# Editing a nanobody against an oxidoreductase-like domain protein

The target is an oxidoreductase-like domain-containing protein from Gammaproteobacteria: MKPDTVTAMRGLITEVRNTMPFNLPAAALCAGPCRGCPKKLLEYLDQELEDWEQRLDNGEKPSLGDVSKFAKTCRRIHQALAANQLVEPL

The starting binder is a nanobody: EVQLLESGGGEVQPGGSLRLSCAASGFTGRVLVSSWYRQAPGKQREWVSVINLKGLTNYAESVKGRFTISRDNAKNTLYLQMSSLRAEDTAVYYCAKNVLTRIGGTLYNIQYWGQGTLVTVKP

Backbone model:
């Protein structure tokens, strides 16, 4: 049985919170050439995680497109963090 | 079980030098980022320096040109070479490591901390 979209979105939120470097101060996010803006990307991601979690807690059911789009956003941010040597490449 | 142990702290005169070490043991995951922080009496802990996956470094503005972070991967040891020390550098210095660790099939970016080593720069 495939997980429903609520379960899929909560799983994605949990995985992102577990693996992204939200526990580094902004000053530690760039060493050497700073590619993109990891601080702003992590701030954006943190806000999106909180927003989706609150919407799910209020009973909203995300579409399959919502889950797919958010997963793609998370992968793009992961790639930007990897370009800054903060996480391993996917 | 991951353990981080700082050493090399002590008393030093202004303008002096110290080398801090952070020995790591019990690693079960991939170290992503290693950092030094410090906490002066009555102040919030502040970031001092970072070394990332490929060995690139950065420093807080207050210590640039005076402190150098480095590591010896074979010995699992992180270093902070401090020079031109000033009274405002007096603090407990902590090492921290962000480690990608698999627990029960799930990956976590876990930040581990040492217990700290005191550096005192005499007035």
């Amino acid at each position: 049985m495939k997980p429903d979209t609520v379960t899929a979105m909560r799983g994605l939120i949990t995985e992102v919170r577990n693996t992204m470097p939200f526990n580094l101060p902004a000053a530690a996010l760039c060493a050497g050439p700073c590619r993109g803006c990891p601080k702003k990307l992590l701030e954006y991601l943190d806000q999106e995680l909180e927003d989706w979690e609150q919407r799910l807690d209020n009973g909203e059911k995300p579409s399959l497109g919502d889950v797919s789009k958010f997963a793609k956003t998370c992968r793009r941010i992961h790639q930007a963090l990897a370009a800054n040597q903060l996480v391993e490449p996917l | 079980e991951v353990q981080l142990l700082e050493s090399g702290g002590g008393e030093v005169q202004p303008g002096g030098s110290l080398r801090l070490s952070c020995a790591a043991s019990g690693f079960t995951g991939r170290v992503l980022v290693s950092s030094w922080y410090r906490q002066a009496p009555g102040k919030q802990r502040e970031w001092v320096s970072v070394i990332n996956l490929k060995g690139l470094t950065n420093y807080a503005e207050s210590v640039k040109g005076r402190f150098t972070i480095s590591r010896d991967n074979a010995k699992n040891t992180l270093y902070l070479q401090m020079s031109s020390l000033r009274a405002e550098d007096t603090a407990v210095y902590y090492c921290a490591k962000n480690v990608l660790t698999r627990i029960g099939g799930t990956l976590y970016n876990i930040q581990y901390w040492g217990q700290g080593t005191l550096v005192t720069v005499k007035p």

The site has two main parts. One runs from target N18 to G32 through helix and loop, mixing polar residues (N18, T19, N23) with a nonpolar patch (L24, P25, A27, A28, A31). The other, mostly loop, spans target N84 to E88.

At the start, the nanobody's CDR3 loop meets target N18, T19, N23 and L24, while its framework residues Y37 and W47 rest on the nonpolar patch. CDR2 lies against target A28, A31, Q85 and V87, and CDR1 reaches target L24 and E88. Numbering is sequential along each chain and follows no antibody scheme.

All structures and effects described here are computed predictions, with nothing measured in the lab. Each candidate is made from the best design so far, called the parent, and compared with it. Edits are always to the binder.

1. What does N52G do in CDR2? It is predicted to boost binding. The asparagine packs against target Q85, which the glycine hardly reaches, but its neighbours make up the difference. Binder K54 and G55 gain backbone hydrogen bonds to Q85, and binder L53 now packs against target E88. Removing the side chain probably lets the loop settle closer to the target. This candidate becomes the parent.

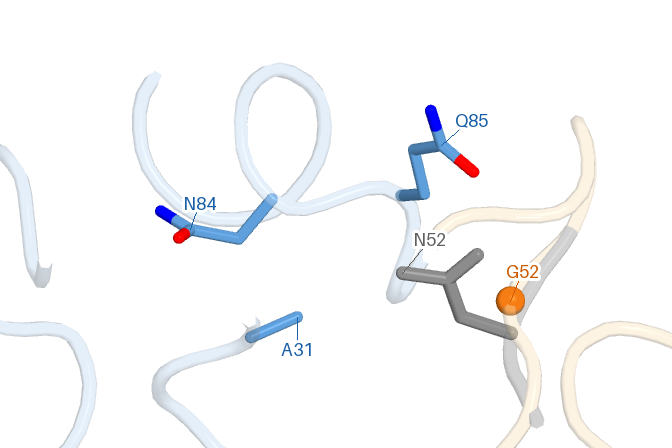
N52G beside target A31, N84 and Q85, with the old side chain in gray, the new residue in orange and target residues in blue. Dashes in these pictures mark polar contacts in a single prediction; the text follows the consensus of the predictions, so the two can differ.

2. How does the design respond to R30W in CDR1 together with L107A in CDR3? Predicted binding falls sharply. In the parent, binder R30 forms a salt bridge with target E88, while binder L107 only grazes target N18 and T19. The candidate has no reliable bound structure. Trading a positive charge for a bulky neutral ring beside a glutamate is a plausible cause, but the two edits are not tested apart. Neither is kept.

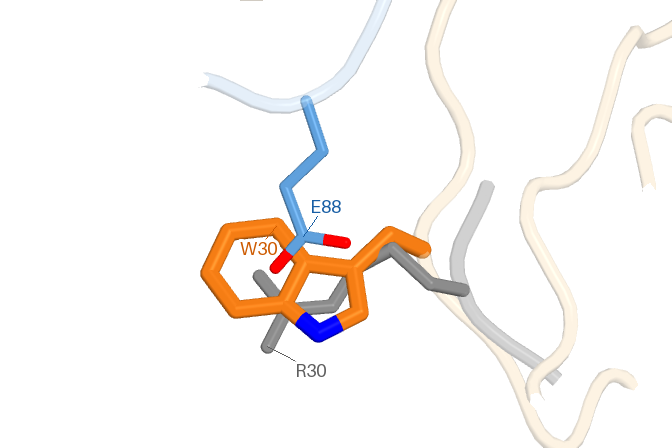
R30W beside target E88.

3. What about Q111M in CDR3? This edit is predicted to boost binding. The glutamine makes only glancing contact with target N23 and L24, whereas methionine packs against N23. Binder N98 also picks up packing on L24, a contact seen in the starting design. A flexible, nonpolar side chain seems to fit this edge of the patch better than an amide does. Q111M joins N52G in the parent.

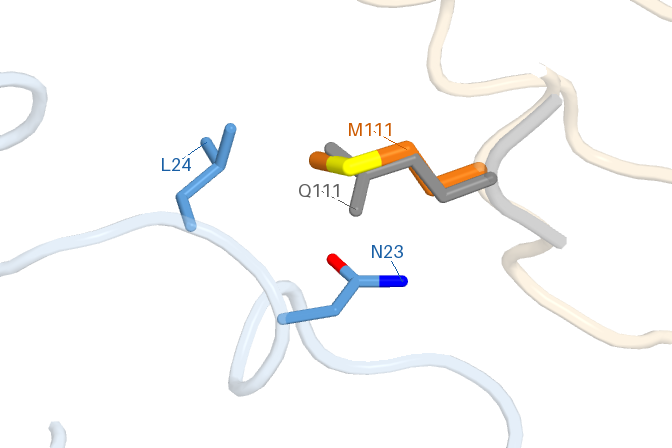
Q111M beside target N23 and L24.

4. Does G55S in CDR2 change anything? Predicted binding stays about level. Serine keeps the backbone hydrogen bond that glycine makes to target Q85 and adds no new contact. Because the bond uses the main chain, a small side chain can apparently be added without disturbing it. The parent keeps G55.

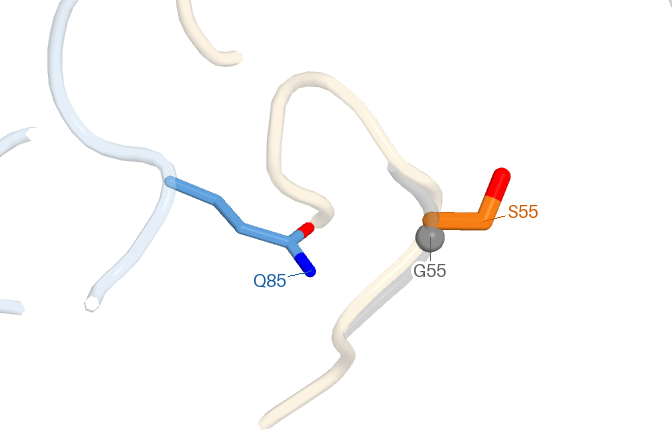
G55S beside target Q85.

5. What happens with S35K in CDR1? It is predicted to diminish binding greatly. The small serine just brushes target L24, and with lysine the nanobody cannot be placed on the target with confidence. A long, charged side chain probably finds neither room nor a partner beside this nonpolar residue. The edit is dropped.

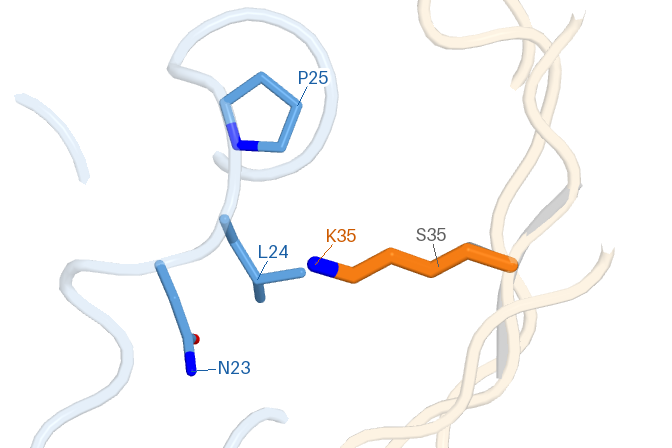
S35K laid onto the parent's pose, with target N23, L24 and P25.

6. How does V33A, also in CDR1, fare? A large drop in binding is predicted. The parent's valine packs against target L24 and L86, bridging the two parts of the site, while alanine holds no steady contact. CDR2 suffers too: binder L53 and G55 lose their backbone hydrogen bonds to target Q85, and L53 loses its packing on target V87. This suggests that the valine helps seat the neighbouring loop. V33 stays.

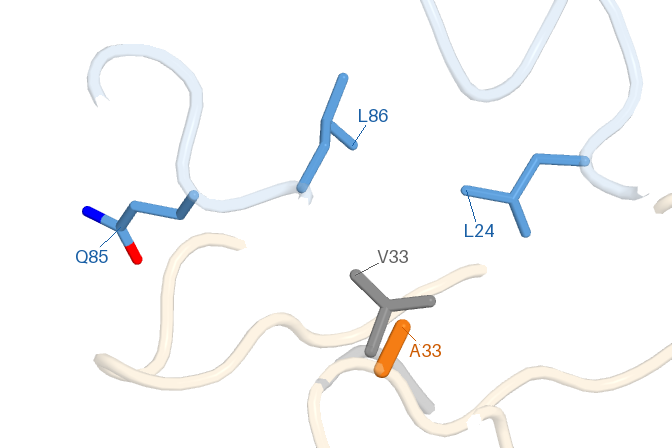
V33A beside target L24, Q85 and L86.

7. What comes of pairing G52T with N58L in CDR2? Together they are predicted to diminish binding severely. In the parent, binder G52 scarcely meets target Q85 and binder N58 packs on target A31. The candidate yields no dependable pose to compare. A branched threonine may crowd the close approach that glycine allows, though the leucine could also be responsible. The parent is unchanged.

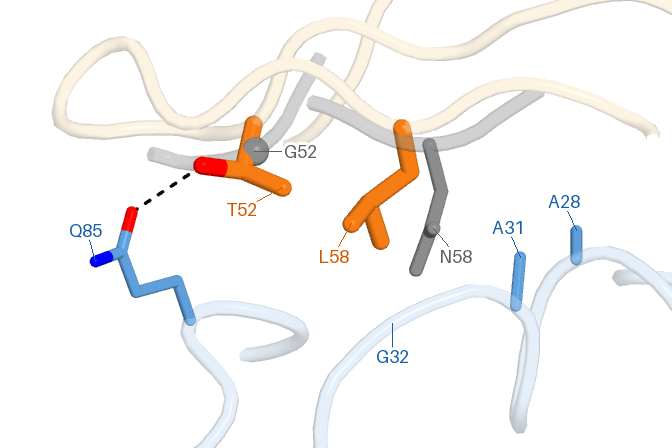
N58L and G52T with target A28, A31, G32 and Q85.

8. And Y108N with M111D, both in CDR3? Binding is predicted to be far weaker. Binder Y108 packs on target N18 in the parent, and binder M111 on target N23. With both replaced by short polar residues, no convincing complex emerges. Lost packing surface and the cost of pulling a charged aspartate out of water are both reasonable explanations, and this pair cannot separate them. Both edits are set aside.

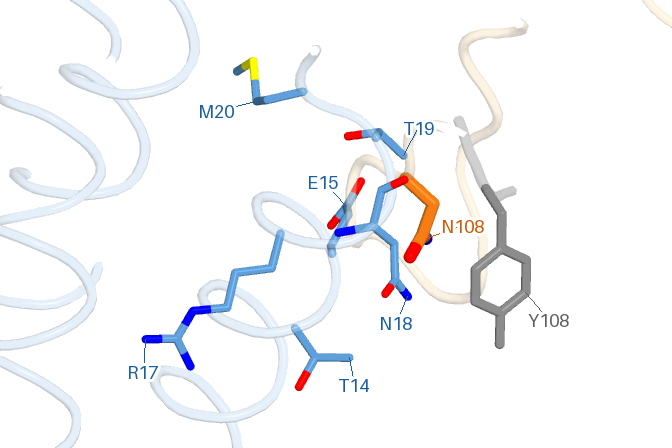
Y108N laid onto the parent's pose, with target T14, E15, R17, N18, T19 and M20.

9. What is the effect of N58R in CDR2 plus N109D in CDR3? The pair is predicted to diminish binding substantially. Arginine keeps the packing on target A31 and adds a hydrogen bond to target N84. Aspartate keeps the backbone bonds to target N18 and N23 and still packs on target T19, but loses the hydrogen bond to T19's backbone. Asparagine's amide can donate to a backbone carbonyl and a carboxylate cannot, which may explain the loss, although a cost from the arginine is not ruled out. Neither edit carries forward.

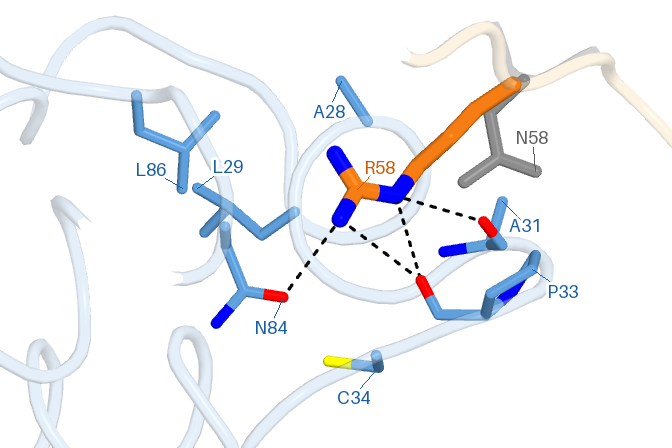
N58R among target residues including A28, A31, N84 and L86.

10. Where does L100V in CDR3 leave the design? Its predicted binding is much diminished. Leucine packs on target T19, while valine makes no lasting contact with the target. Both are hydrophobic, but valine is shorter and branches nearer the backbone, so it probably cannot span the gap. The parent retains L100.

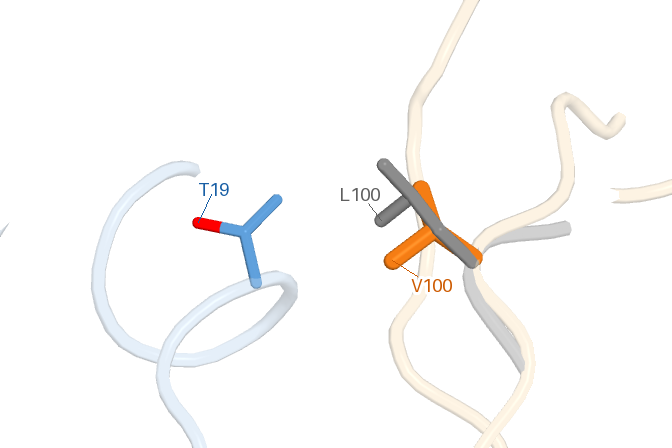
L100V beside target T19.

11. How does Y108H in CDR3 compare with the parent? It is predicted to leave binding essentially unchanged. Histidine packs on target N18 as tyrosine does. A flat ring of either kind appears sufficient here, with no evident need for the tyrosine hydroxyl. Y108 remains in the parent.

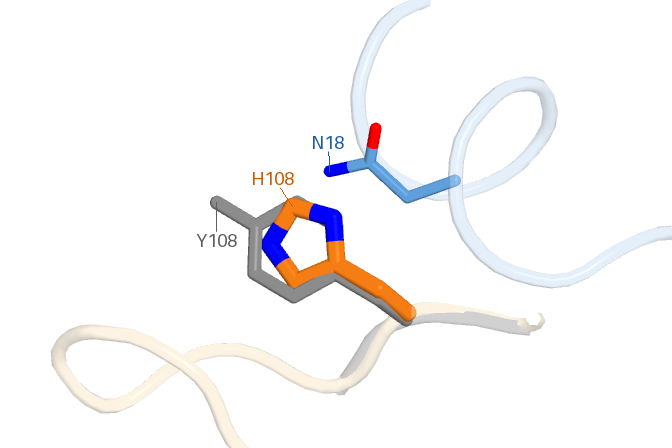
Y108H beside target N18.

12. What follows from I110L, further along CDR3? Little or no change in binding is predicted. Isoleucine and leucine each only skim target N23, so moving the branch point likely has little to act on at the interface. The edit is not adopted.

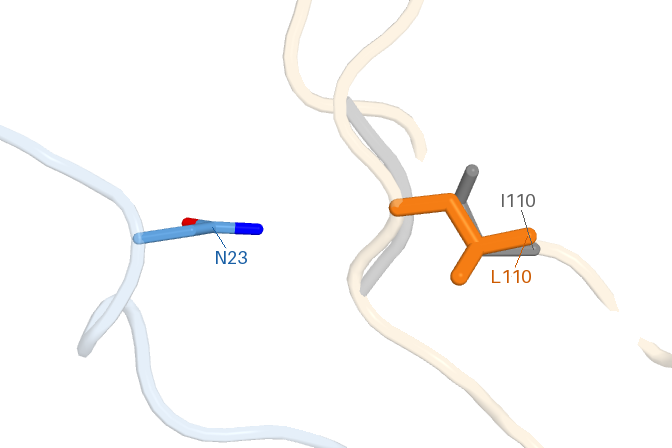
I110L beside target N23.

13. Back in CDR1, what does V33F do? It is predicted to diminish binding heavily. Valine fits against target L24 and L86, but the phenylalanine candidate has no trustworthy bound pose. Since alanine also fares badly here, the likely picture is a snug space that alanine underfills and an aromatic ring overfills. Valine is kept.

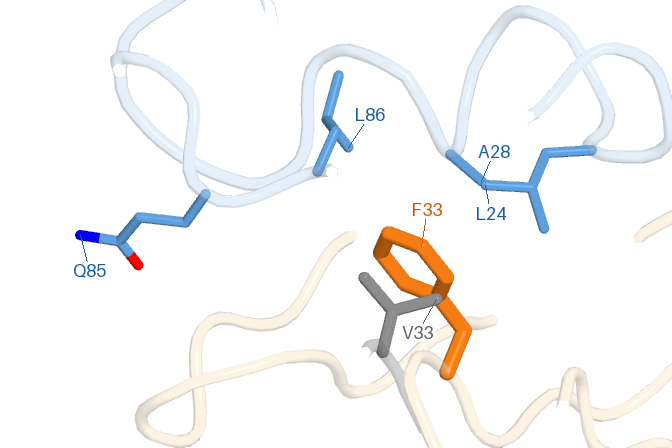
V33F with target L24, A28, Q85 and L86.

14. What if CDR3 carries N98D? The prediction is a steep loss of binding. The asparagine hydrogen-bonds to target N23 and packs on target L24, whereas the aspartate version cannot be positioned reliably. The two side chains are nearly the same shape, which points to chemistry: aspartate gives up a hydrogen-bond donor and brings a charge next to a leucine. N98 stays.

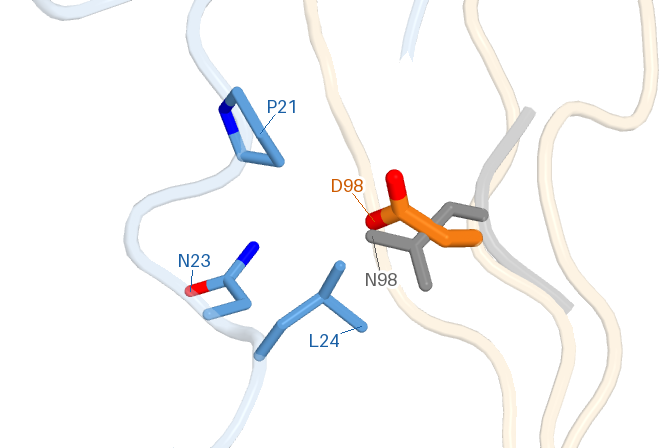
N98D beside target P21, N23 and L24.

15. How do L53I in CDR2 and L107E in CDR3 work together? They are predicted to boost binding. Isoleucine keeps leucine's backbone hydrogen bond with target Q85 and its packing on target Q85, V87 and E88. Binder E107, like the leucine before it, only grazes target N18 and T19. Elsewhere, binder L32 gains packing on E88 and binder N98 loses its packing on target L24. These shifts do not clearly explain the gain, and neither edit can take the credit alone. Both enter the parent.

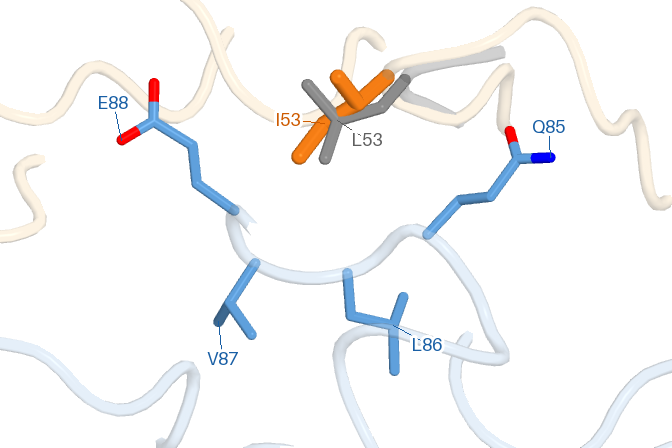
L53I beside target Q85, L86, V87 and E88.

16. What does I53E do at the same CDR2 position? Binding is predicted to diminish drastically. Isoleucine lies against target Q85, V87 and E88, and with glutamate no credible pose is found. Leucine and isoleucine both suit this spot, so it probably needs a nonpolar side chain. A carboxylate would match V87 poorly and could be repelled by E88. The parent keeps I53.

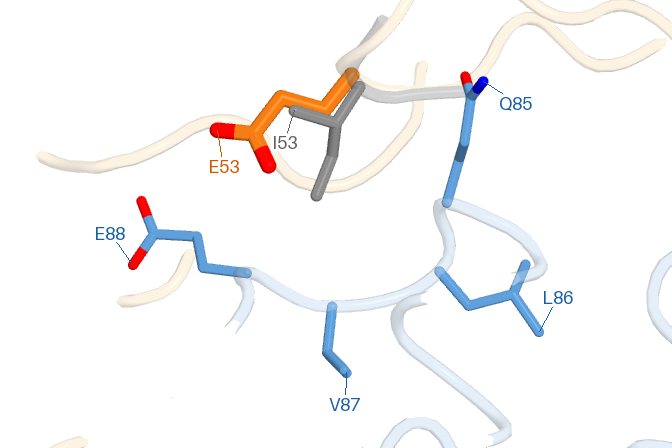
I53E laid onto the parent's pose, with target Q85, L86, V87 and E88.

The best design overall carries N52G, L53I, L107E and Q111M. It is predicted to bind far better than the starting nanobody, and its interface is modelled with confidence.

Its sequence is: EVQLLESGGGEVQPGGSLRLSCAASGFTGRVLVSSWYRQAPGKQREWVSVIGIKGLTNYAESVKGRFTISRDNAKNTLYLQMSSLRAEDTAVYYCAKNVLTRIGGTEYNIMYWGQGTLVTVKP

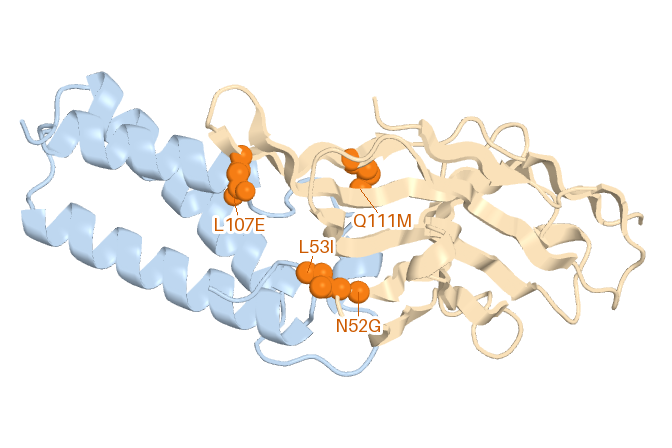
The final complex, with the target in pale blue, the binder in pale orange and the side chains that differ from the start as orange spheres.

So what does this target want from a binder? Along target Q85 to E88, the predictions favor a CDR2 that hydrogen-bonds to Q85 through the backbone of binder residues 53 to 56. That arrangement goes with glycine at 52 and an aliphatic side chain at 53, while 55 accepts glycine or serine. In CDR1, they favor valine at 33 to bridge target L24 and L86, and the best design keeps binder R30 paired with target E88.

Across the rest of the site, binder Y37 and W47 cover the patch around target P25, though no edit tests them. In CDR3, the predictions favor a neutral amide at 98 and methionine at 111 against target N23, the reach of leucine at 100, and a ring at 108 against target N18. Binder N109, bonded to the backbone of target T19, also looks worth keeping, although it is changed only as part of a pair.

The clearest things to avoid, by these predictions, are a lysine at binder position 35, an acidic residue at 53 or 98, a much smaller or larger side chain at 33, and a shorter one at 100.